# A minibinder for a predicted transcriptional regulator from Clostridium

The target was a predicted transcriptional regulator from Clostridium.

Target sequence: MDNKLSKIPTETFGEYIKRIRELRGYSQRKLSTLSDLSNTTICRIEKGSENGIENPDAETVVKLAEGLKLEKKALLIAAGYLDNENVEETTDLKECIRIALQKLGWINSYNDINEETITYVEFLLKKYGNKYKQIP

Starting binder sequence: NKKLSKAELEAVLILYDMKDSAEEFVEEKEEELKKSKSKKERKKLKKAIRIAKRLIKSFIAAANDIMN

A model of the two together, with the target as the first chain:
């Protein structure tokens, strides 16, 4: 793991974003382009509680992660969207797939999900998905 | 600050994985299109690219819906 990319406990979120942006050699304008966020939004996020954005919404955090080439999960956790104690905890992948398929509108409800289809999707994610290839 | 359940967070990550895979598919097919000479093959490639771009938008929209 590259410790340079991890948030330091004493950093604010804005300080963390600025540090990683500078580590990548990006101006705020370059990060604006890479993240599809306005330059003003990036400036305000880096200012945080000092007349900026202290608590960016989750979509903004995901865009920042893409632009800075950070793990989306790690950045959402750093922004306070999940309890830190759950970072290593696995969850029921079939349930996660059901939620995703339902939100896509490909199924009407959990009860409409064909278990064989969910199991097949789970198999594909475990075999070919980088973060889901974990073998005990 | 809004908190996502573990299942919600992983569903969002699944949707973004699907988006990334579809983006890679689009890049591959756009490269094939540059090299293709067949009118029929070019038409099939253009259709596949169009469908994939629509799916990318759907994946992003679904992820945003979970996060809001």
């Amino acid at each position: 793991m590259d410790n340079k990319l991890s948030k330091i406990p004493t950093e604010t979120f804005g300080e963390y974003i600025k540090r990683i942006r500078e580590l990548r050699g990006y101006s705020q304008r370059k990060l604006s382009t890479l993240s599809d966020l306005s330059n003003t939004t990036i400036c305000r996020i880096e200012k945080g509680s000092e007349n900026g954005i202290e608590n960016p919404d989750a979509e903004t955090v995901v865009k920042l992660a893409e632009g800075l080439k950070l793990e989306k999960k790690a950045l959402l956790i750093a922004a306070g969207y999940l309890d830190n104690e759950n970072v290593e905890e696995t969850t029921d992948l079939k349930e996660c797939i059901r939620i995703a398929l339902q939100k896509l509108g490909w199924i009407n409800s959990y009860n409409d999900i064909n278990e064989e289809t969910i199991t097949y999707v789970e198999f594909l994610l475990k075999k070919y998905g980088n973060k889901y290839k974990q073998i005990p | 600050n809004k908190k996502l359940s573990k299942a919600e967070l992983e569903a969002v990550l699944i949707l973004y994985d699907m988006k990334d895979s579809a983006e890679e598919f689009v890049e591959e097919k756009e490269e094939e299109l540059k090299k293709s000479k067949s009118k029929k093959e070019r038409k099939k490639l253009k259709k596949a690219i169009r469908i994939a771009k629509r799916l990318i938008k759907s994946f992003i929209a679904a992820a945003n819906d979970i996060m809001n």

Nothing here was measured experimentally; all structures and effects on binding are computational predictions.

## Helix 1 and the N-terminal loop

The first mutant combined L13K and K19R in binder helix 1. Judged against the starting design, the pair conferred diminished predicted binding. L13 had packed against target K72 and K73, and K19 had formed a salt bridge with target E66, but the mutant could not be placed reliably. Arginine preserves the charge at position 19, so the likelier culprit was a new lysine beside two target lysines. The start remained the working design.

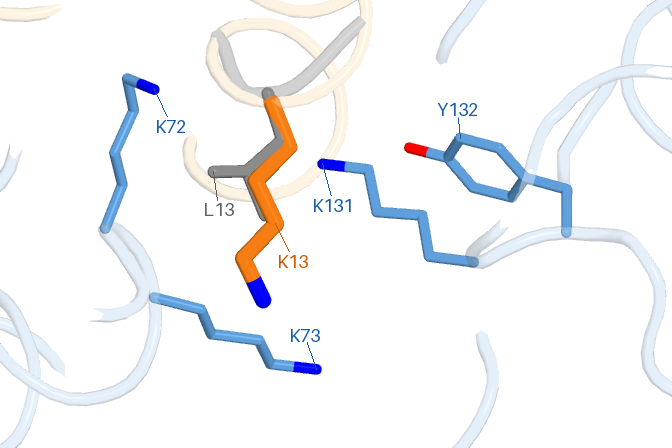
L13K laid onto the earlier pose near target K72, K73, K131 and Y132, with the old side chain gray, the new one orange and target residues blue. Dashes in these pictures mark polar contacts in a single prediction; the description keeps to bonds found in a majority of the models.

For K3R in the N-terminal loop with D17K in helix 1, there was reason to expect binding neither stronger nor weaker. K3 had hydrogen-bonded to the backbone of target G80, whereas arginine only grazed that region. D17 had lacked a steady partner, and lysine reached target L125, while binder E10 lost contact with target T91. These small changes may have offset one another. Neither substitution was kept.

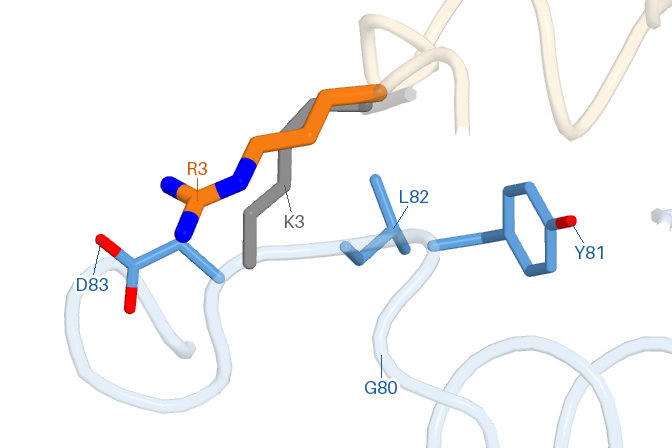
K3R beside target G80, Y81, L82 and D83.

In the modelled complex, the E10T and D17E mutant bound about as favorably as the working design. E10 had made a salt bridge with target K73 and rested against target T91 and C96; the short, neutral threonine retained only C96. E17 merely brushed target Y128, G129 and N130. The salt bridge therefore seemed dispensable, as exposed ion pairs often are when water competes for both charges. The working design was unchanged.

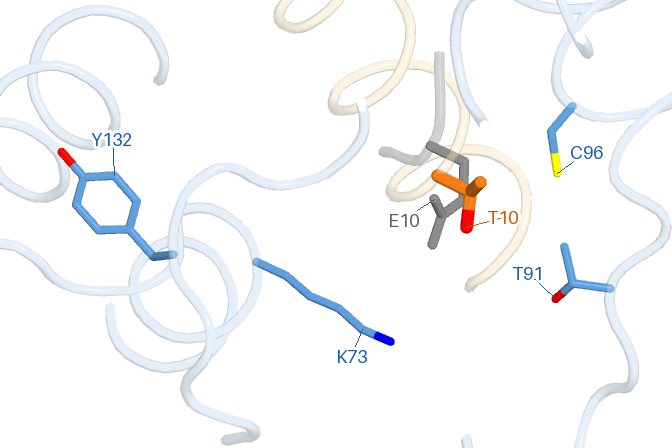
E10T with target K73, T91, C96 and Y132.

If tested, L9V in helix 1 would be expected to come out ahead of the working design. Leucine had packed against target K73 and L76, and valine kept both while adding target L82. Elsewhere, binder Y16 gained contact with target E66 and binder L13 lost contact with target K73. That a shorter side chain found an extra neighbor suggested that the helix had settled slightly differently against this hydrophobic patch. L9V entered the working design.

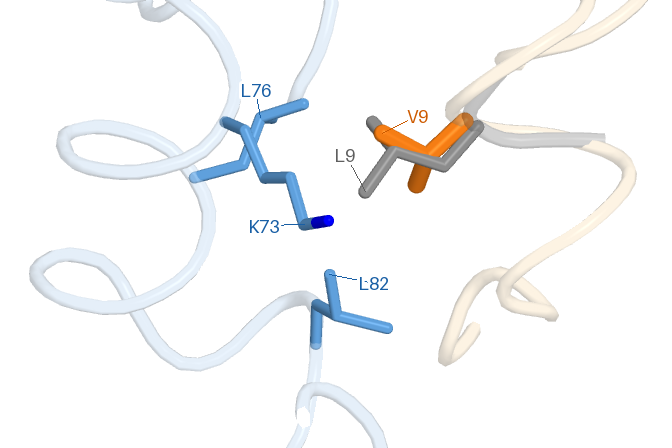
L9V among target K73, L76 and L82.

## The core-facing side of helix 1

For the binder carrying A11Y and L13D, predicted association was strongly disfavored relative to the working design. A11 had sat against target I99 and L13 against target K72, and the mutant had no dependable pose. Tyrosine may have been too large for a space occupied by a methyl group. Aspartate might seem a good partner for lysine, but leucine can lie along the hydrocarbon part of that side chain, which a short carboxylate does poorly. Either substitution could have been responsible, and both were dropped.

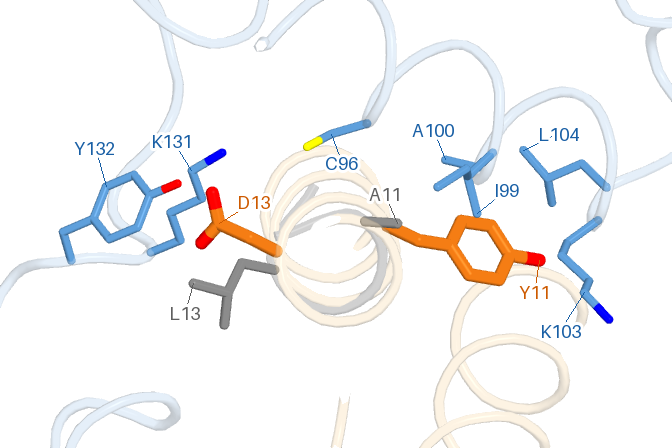
A11Y and L13D laid onto the earlier pose, with target C96, I99, A100, K103, L104, K131 and Y132.

As I read the predictions, A7P with E10Y was a gain for binding. A7 had hardly reached target C96 and I99, whereas proline packed against target E95. Proline is often tolerated in a helix's first turn, where its missing amide hydrogen costs little. Y10 replaced the salt bridge to target K73 with a hydrogen bond and packed against target K73, C96, Y132 and I135.

The target's C-terminal stretch also engaged other binder residues: I14 and D17 contacted its Y132, and D17 paired with its K131. The new ring plausibly helped gather this stretch onto the binder, although this mutant could not divide the credit. Both substitutions were carried forward.

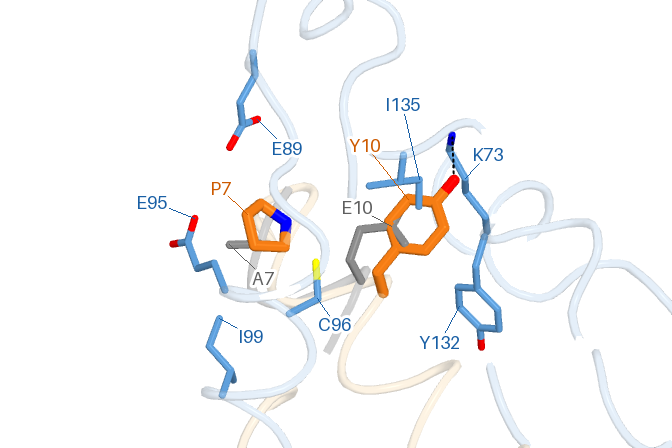
E10Y and A7P with target K73, E89, E95, C96, I99, Y132 and I135.

## The end of helix 2

Judged against the working design, M67I conferred greatly diminished predicted binding. Methionine, at the end of helix 2, had lain across target A58, E59 and V62. Isoleucine kept A58, lost the other two and touched target Y81, while binder N1 and K3 lost their hydrogen bonds to target Y81 and G80. A shorter, branched side chain apparently could not follow the same surface, and may have disturbed the N-terminal loop nearby. M67 stayed.

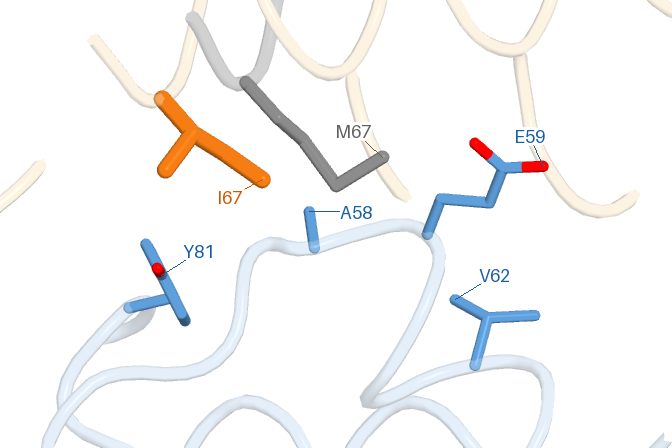
M67I near target A58, E59, V62 and Y81.

## The middle of helix 1

There was reason to expect that I14F with L15W would make binding much weaker. I14 had been surrounded by target C96, I97, L125 and Y132, and L15 had packed against target A100 and L104. With both enlarged, no reliable pose emerged. The likely lesson was that a hydrophobic site also demands the appropriate shape, since rigid rings can hold apart surfaces that aliphatic side chains fit closely. The pair was discarded without showing which ring mattered more.

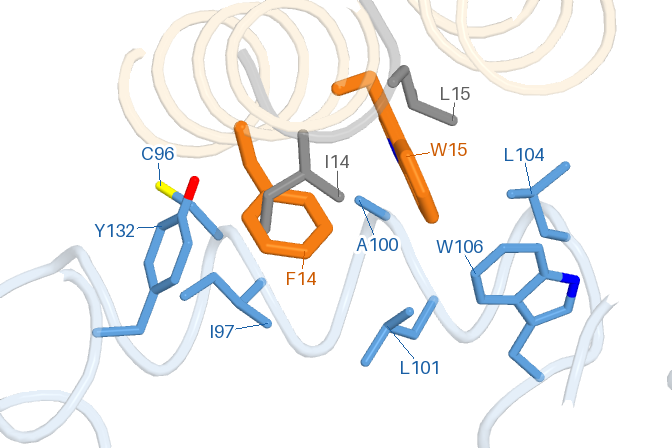
I14F and L15W with target C96, I97, A100, L101, L104, W106 and Y132.

In the modelled complex, the Y10M mutant bound far less favorably than the working design. Methionine touched target T91, C96 and Y132, but gave up tyrosine's hydrogen bond to target K73 and its packing on target K73 and I135. Binder L4 also lost a backbone hydrogen bond to target Y81. This single substitution showed that tyrosine mattered in this background, probably by offering both a broad ring and a hydroxyl group. Y10 was retained.

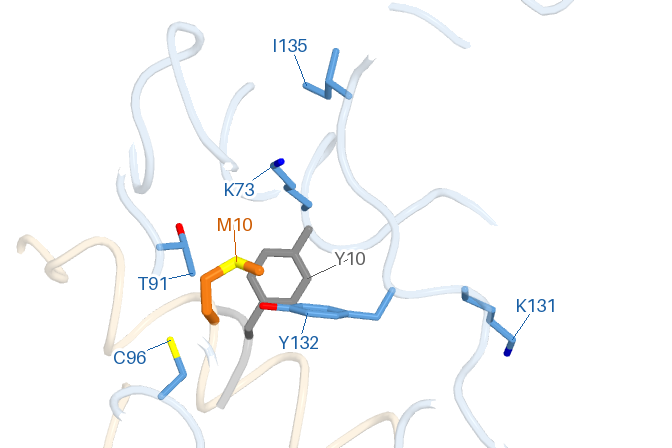
Y10M with target K73, T91, C96, K131, Y132 and I135.

## The edges of the interface

If tested, E31K with N64S would be expected to come out ahead of the working design. Position 31, in helix 1, had no steady target contact with either charge. In helix 2, S64 preserved asparagine's hydrogen bond to target E59 while shedding its packing there. Binder N1 gained contacts with target N55 and D57, and binder K6 with target E89, though binder K3 let go of target G80 and Y81. These contacts did not clearly explain the gain. Both substitutions joined the working design.

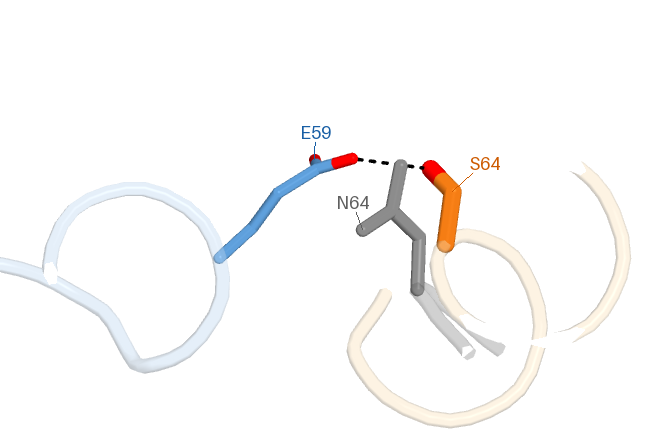
N64S beside target E59.

For the binder carrying P7A and D17N, predicted association was on par with the working design. Alanine gave up proline's packing on target E95. Asparagine lost aspartate's salt bridge with target K131 and hydrogen bond to target Y132. Binder Y10 and I14 also left target Y132, although Y10 picked up target P136. Neither P7 nor D17 seemed essential, perhaps because the target's tail could rest in more than one arrangement. The working design kept both.

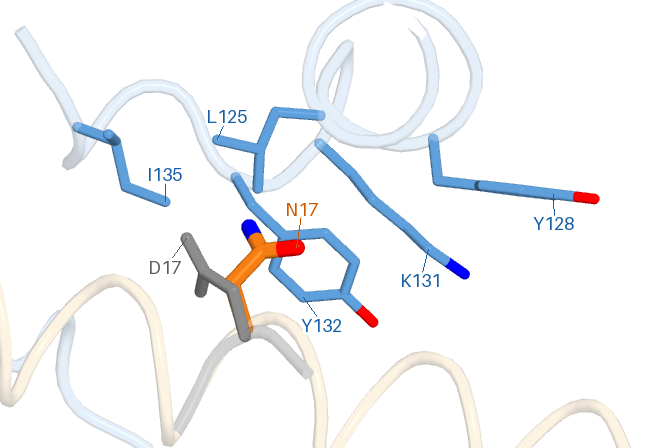
D17N with target L125, Y128, K131, Y132 and I135.

To my eye, V9W with D65N was a large predicted loss for binding. V9 had been packing on target L82, and tryptophan spread to target A58, L76 and Y81 as well. However, binder L13 lost target L76 and binder Y10 lost target Y132, suggesting that the ring displaced its neighbors. In helix 2, neutral N65 also forfeited the salt bridge that D65 had made with target K103. Crowding, lost charge or both could have contributed, and neither substitution was kept.

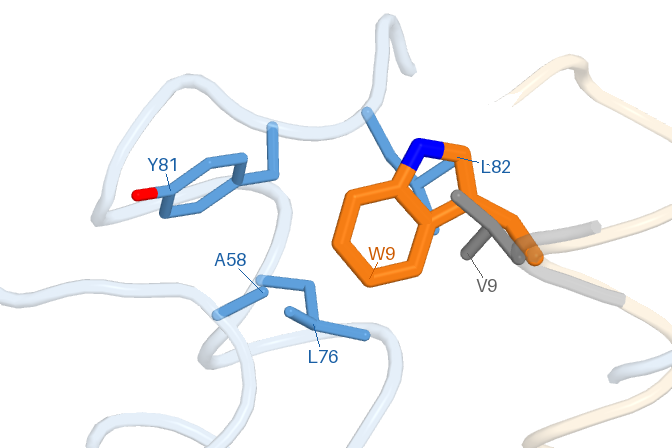
V9W against target A58, L76, Y81 and L82.

## Both helices and the N-terminal loop

Judged against the working design, K19Y with S58G conferred sharply diminished predicted binding. The mutant could not be positioned with confidence. Tyrosine removed the positive charge that had paired K19 with target E66. S58 had only skimmed target L104, but glycine tends to destabilize helices and might have loosened helix 2. The two effects could not be separated, and the working design stood.

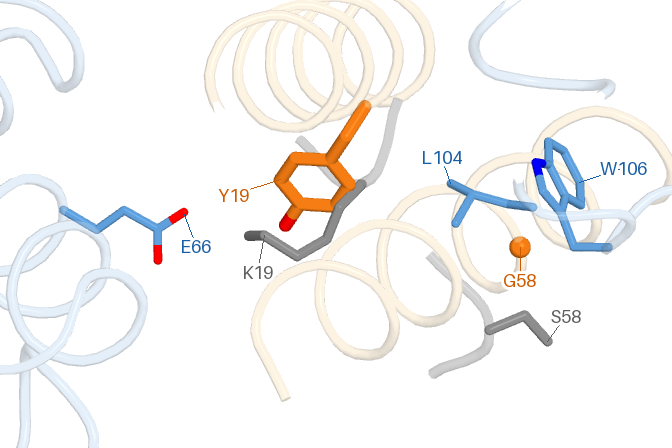
K19Y and S58G with target E66, L104 and W106.

There was reason to expect that K2M would make binding weaker. Lysine had scarcely met target Y81, whereas methionine packed against target G80 and Y81. At the same time, binder N1 lost its hydrogen bonds to target N55 and Y81 and its contact with target D57. The new packing appeared to pull the loop out of a more useful arrangement, so K2 stayed.

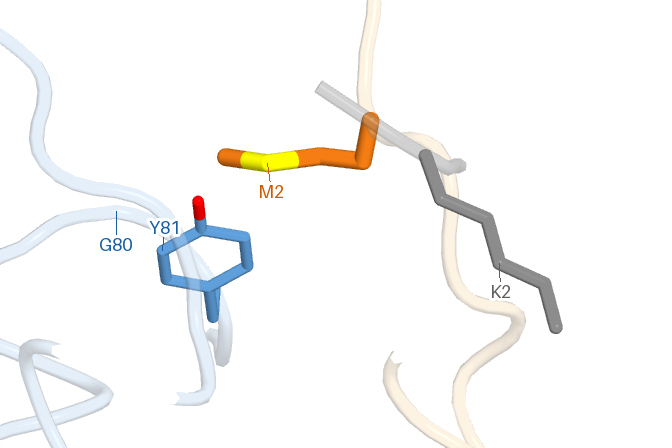
K2M near target G80 and Y81, with the old binder laid onto the new pose.

In the predictions, the L13Y and F59V mutant bound far less favorably than the working design and yielded no trustworthy pose. L13 had by then been nestled among target K72, K73, L76 and Y132, and F59 in helix 2 had covered target L104 and W106. Tyrosine may have overfilled one site while valine left the other underfilled. Every replacement of L13 had fared badly, though always alongside another substitution. This pair was also dropped.

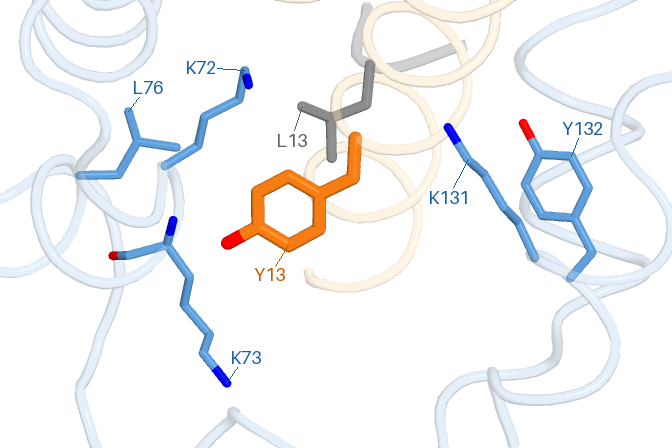
L13Y with target K72, K73, L76, K131 and Y132.

If tested, L4F in the N-terminal loop would be expected to fall far behind the working design. Leucine had only grazed target A58, and phenylalanine packed on target A58 and Y81. Yet binder N1 lost target D57, binder K6 lost target E89, and binder I14 lost target Y132. As with K2M, a local gain seemed to come at the expense of the wider fit. L4 was retained.

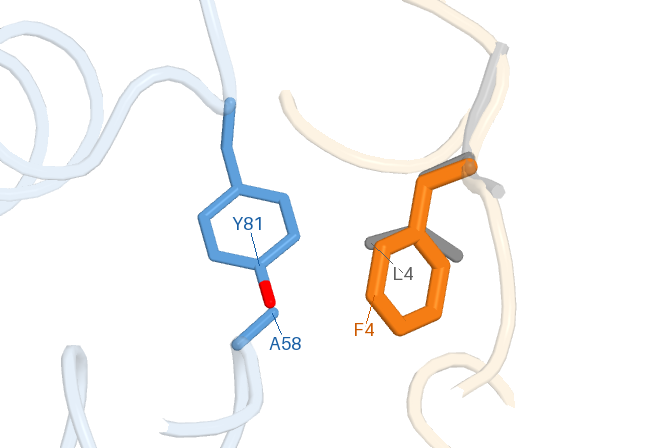
L4F beside target A58 and Y81.

## What this target wants from a binder

The best design carried A7P, L9V, E10Y, E31K and N64S. It was predicted to bind far better than the start, with a confidently modelled interface.

Final binder sequence: NKKLSKPEVYAVLILYDMKDSAEEFVEEKEKELKKSKSKKERKKLKKAIRIAKRLIKSFIAAASDIMN

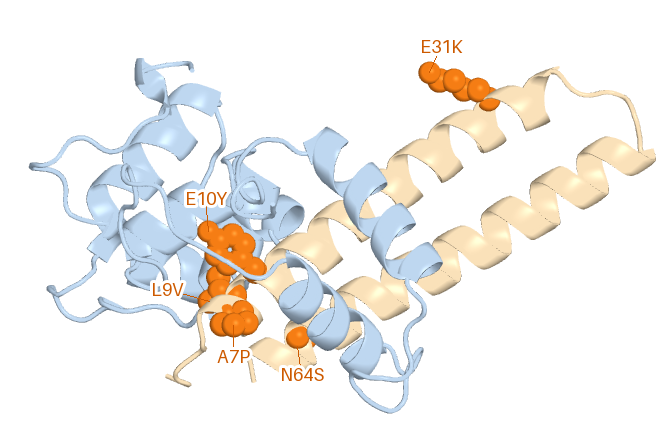
The whole final complex, with the target pale blue, the binder pale orange and side chains that differ from the start as orange spheres.

The predictions favored a closely fitted hydrophobic face on helix 1: small A11 against target I99 and A100, with aliphatic L13, I14 and L15 against target L76, I97 and L104, respectively. In helix 2, binder F59 covered target L104 and W106. Evidence for these positions came from their contacts and from paired substitutions. Single substitutions gave firmer support for compact valine at binder position 9, tyrosine at 10 and flexible methionine at 67.

Around this core, the predictions favored keeping binder K19 opposite target E66 and binder D65 opposite target K103, though neither was changed alone. Binder position 17 tolerated acidic, basic and neutral side chains. The changes to avoid were charge at binder position 13, bulky rings at 9, 11, 13, 14 or 15, and new hydrophobic packing at 2 or 4 that cost contacts elsewhere.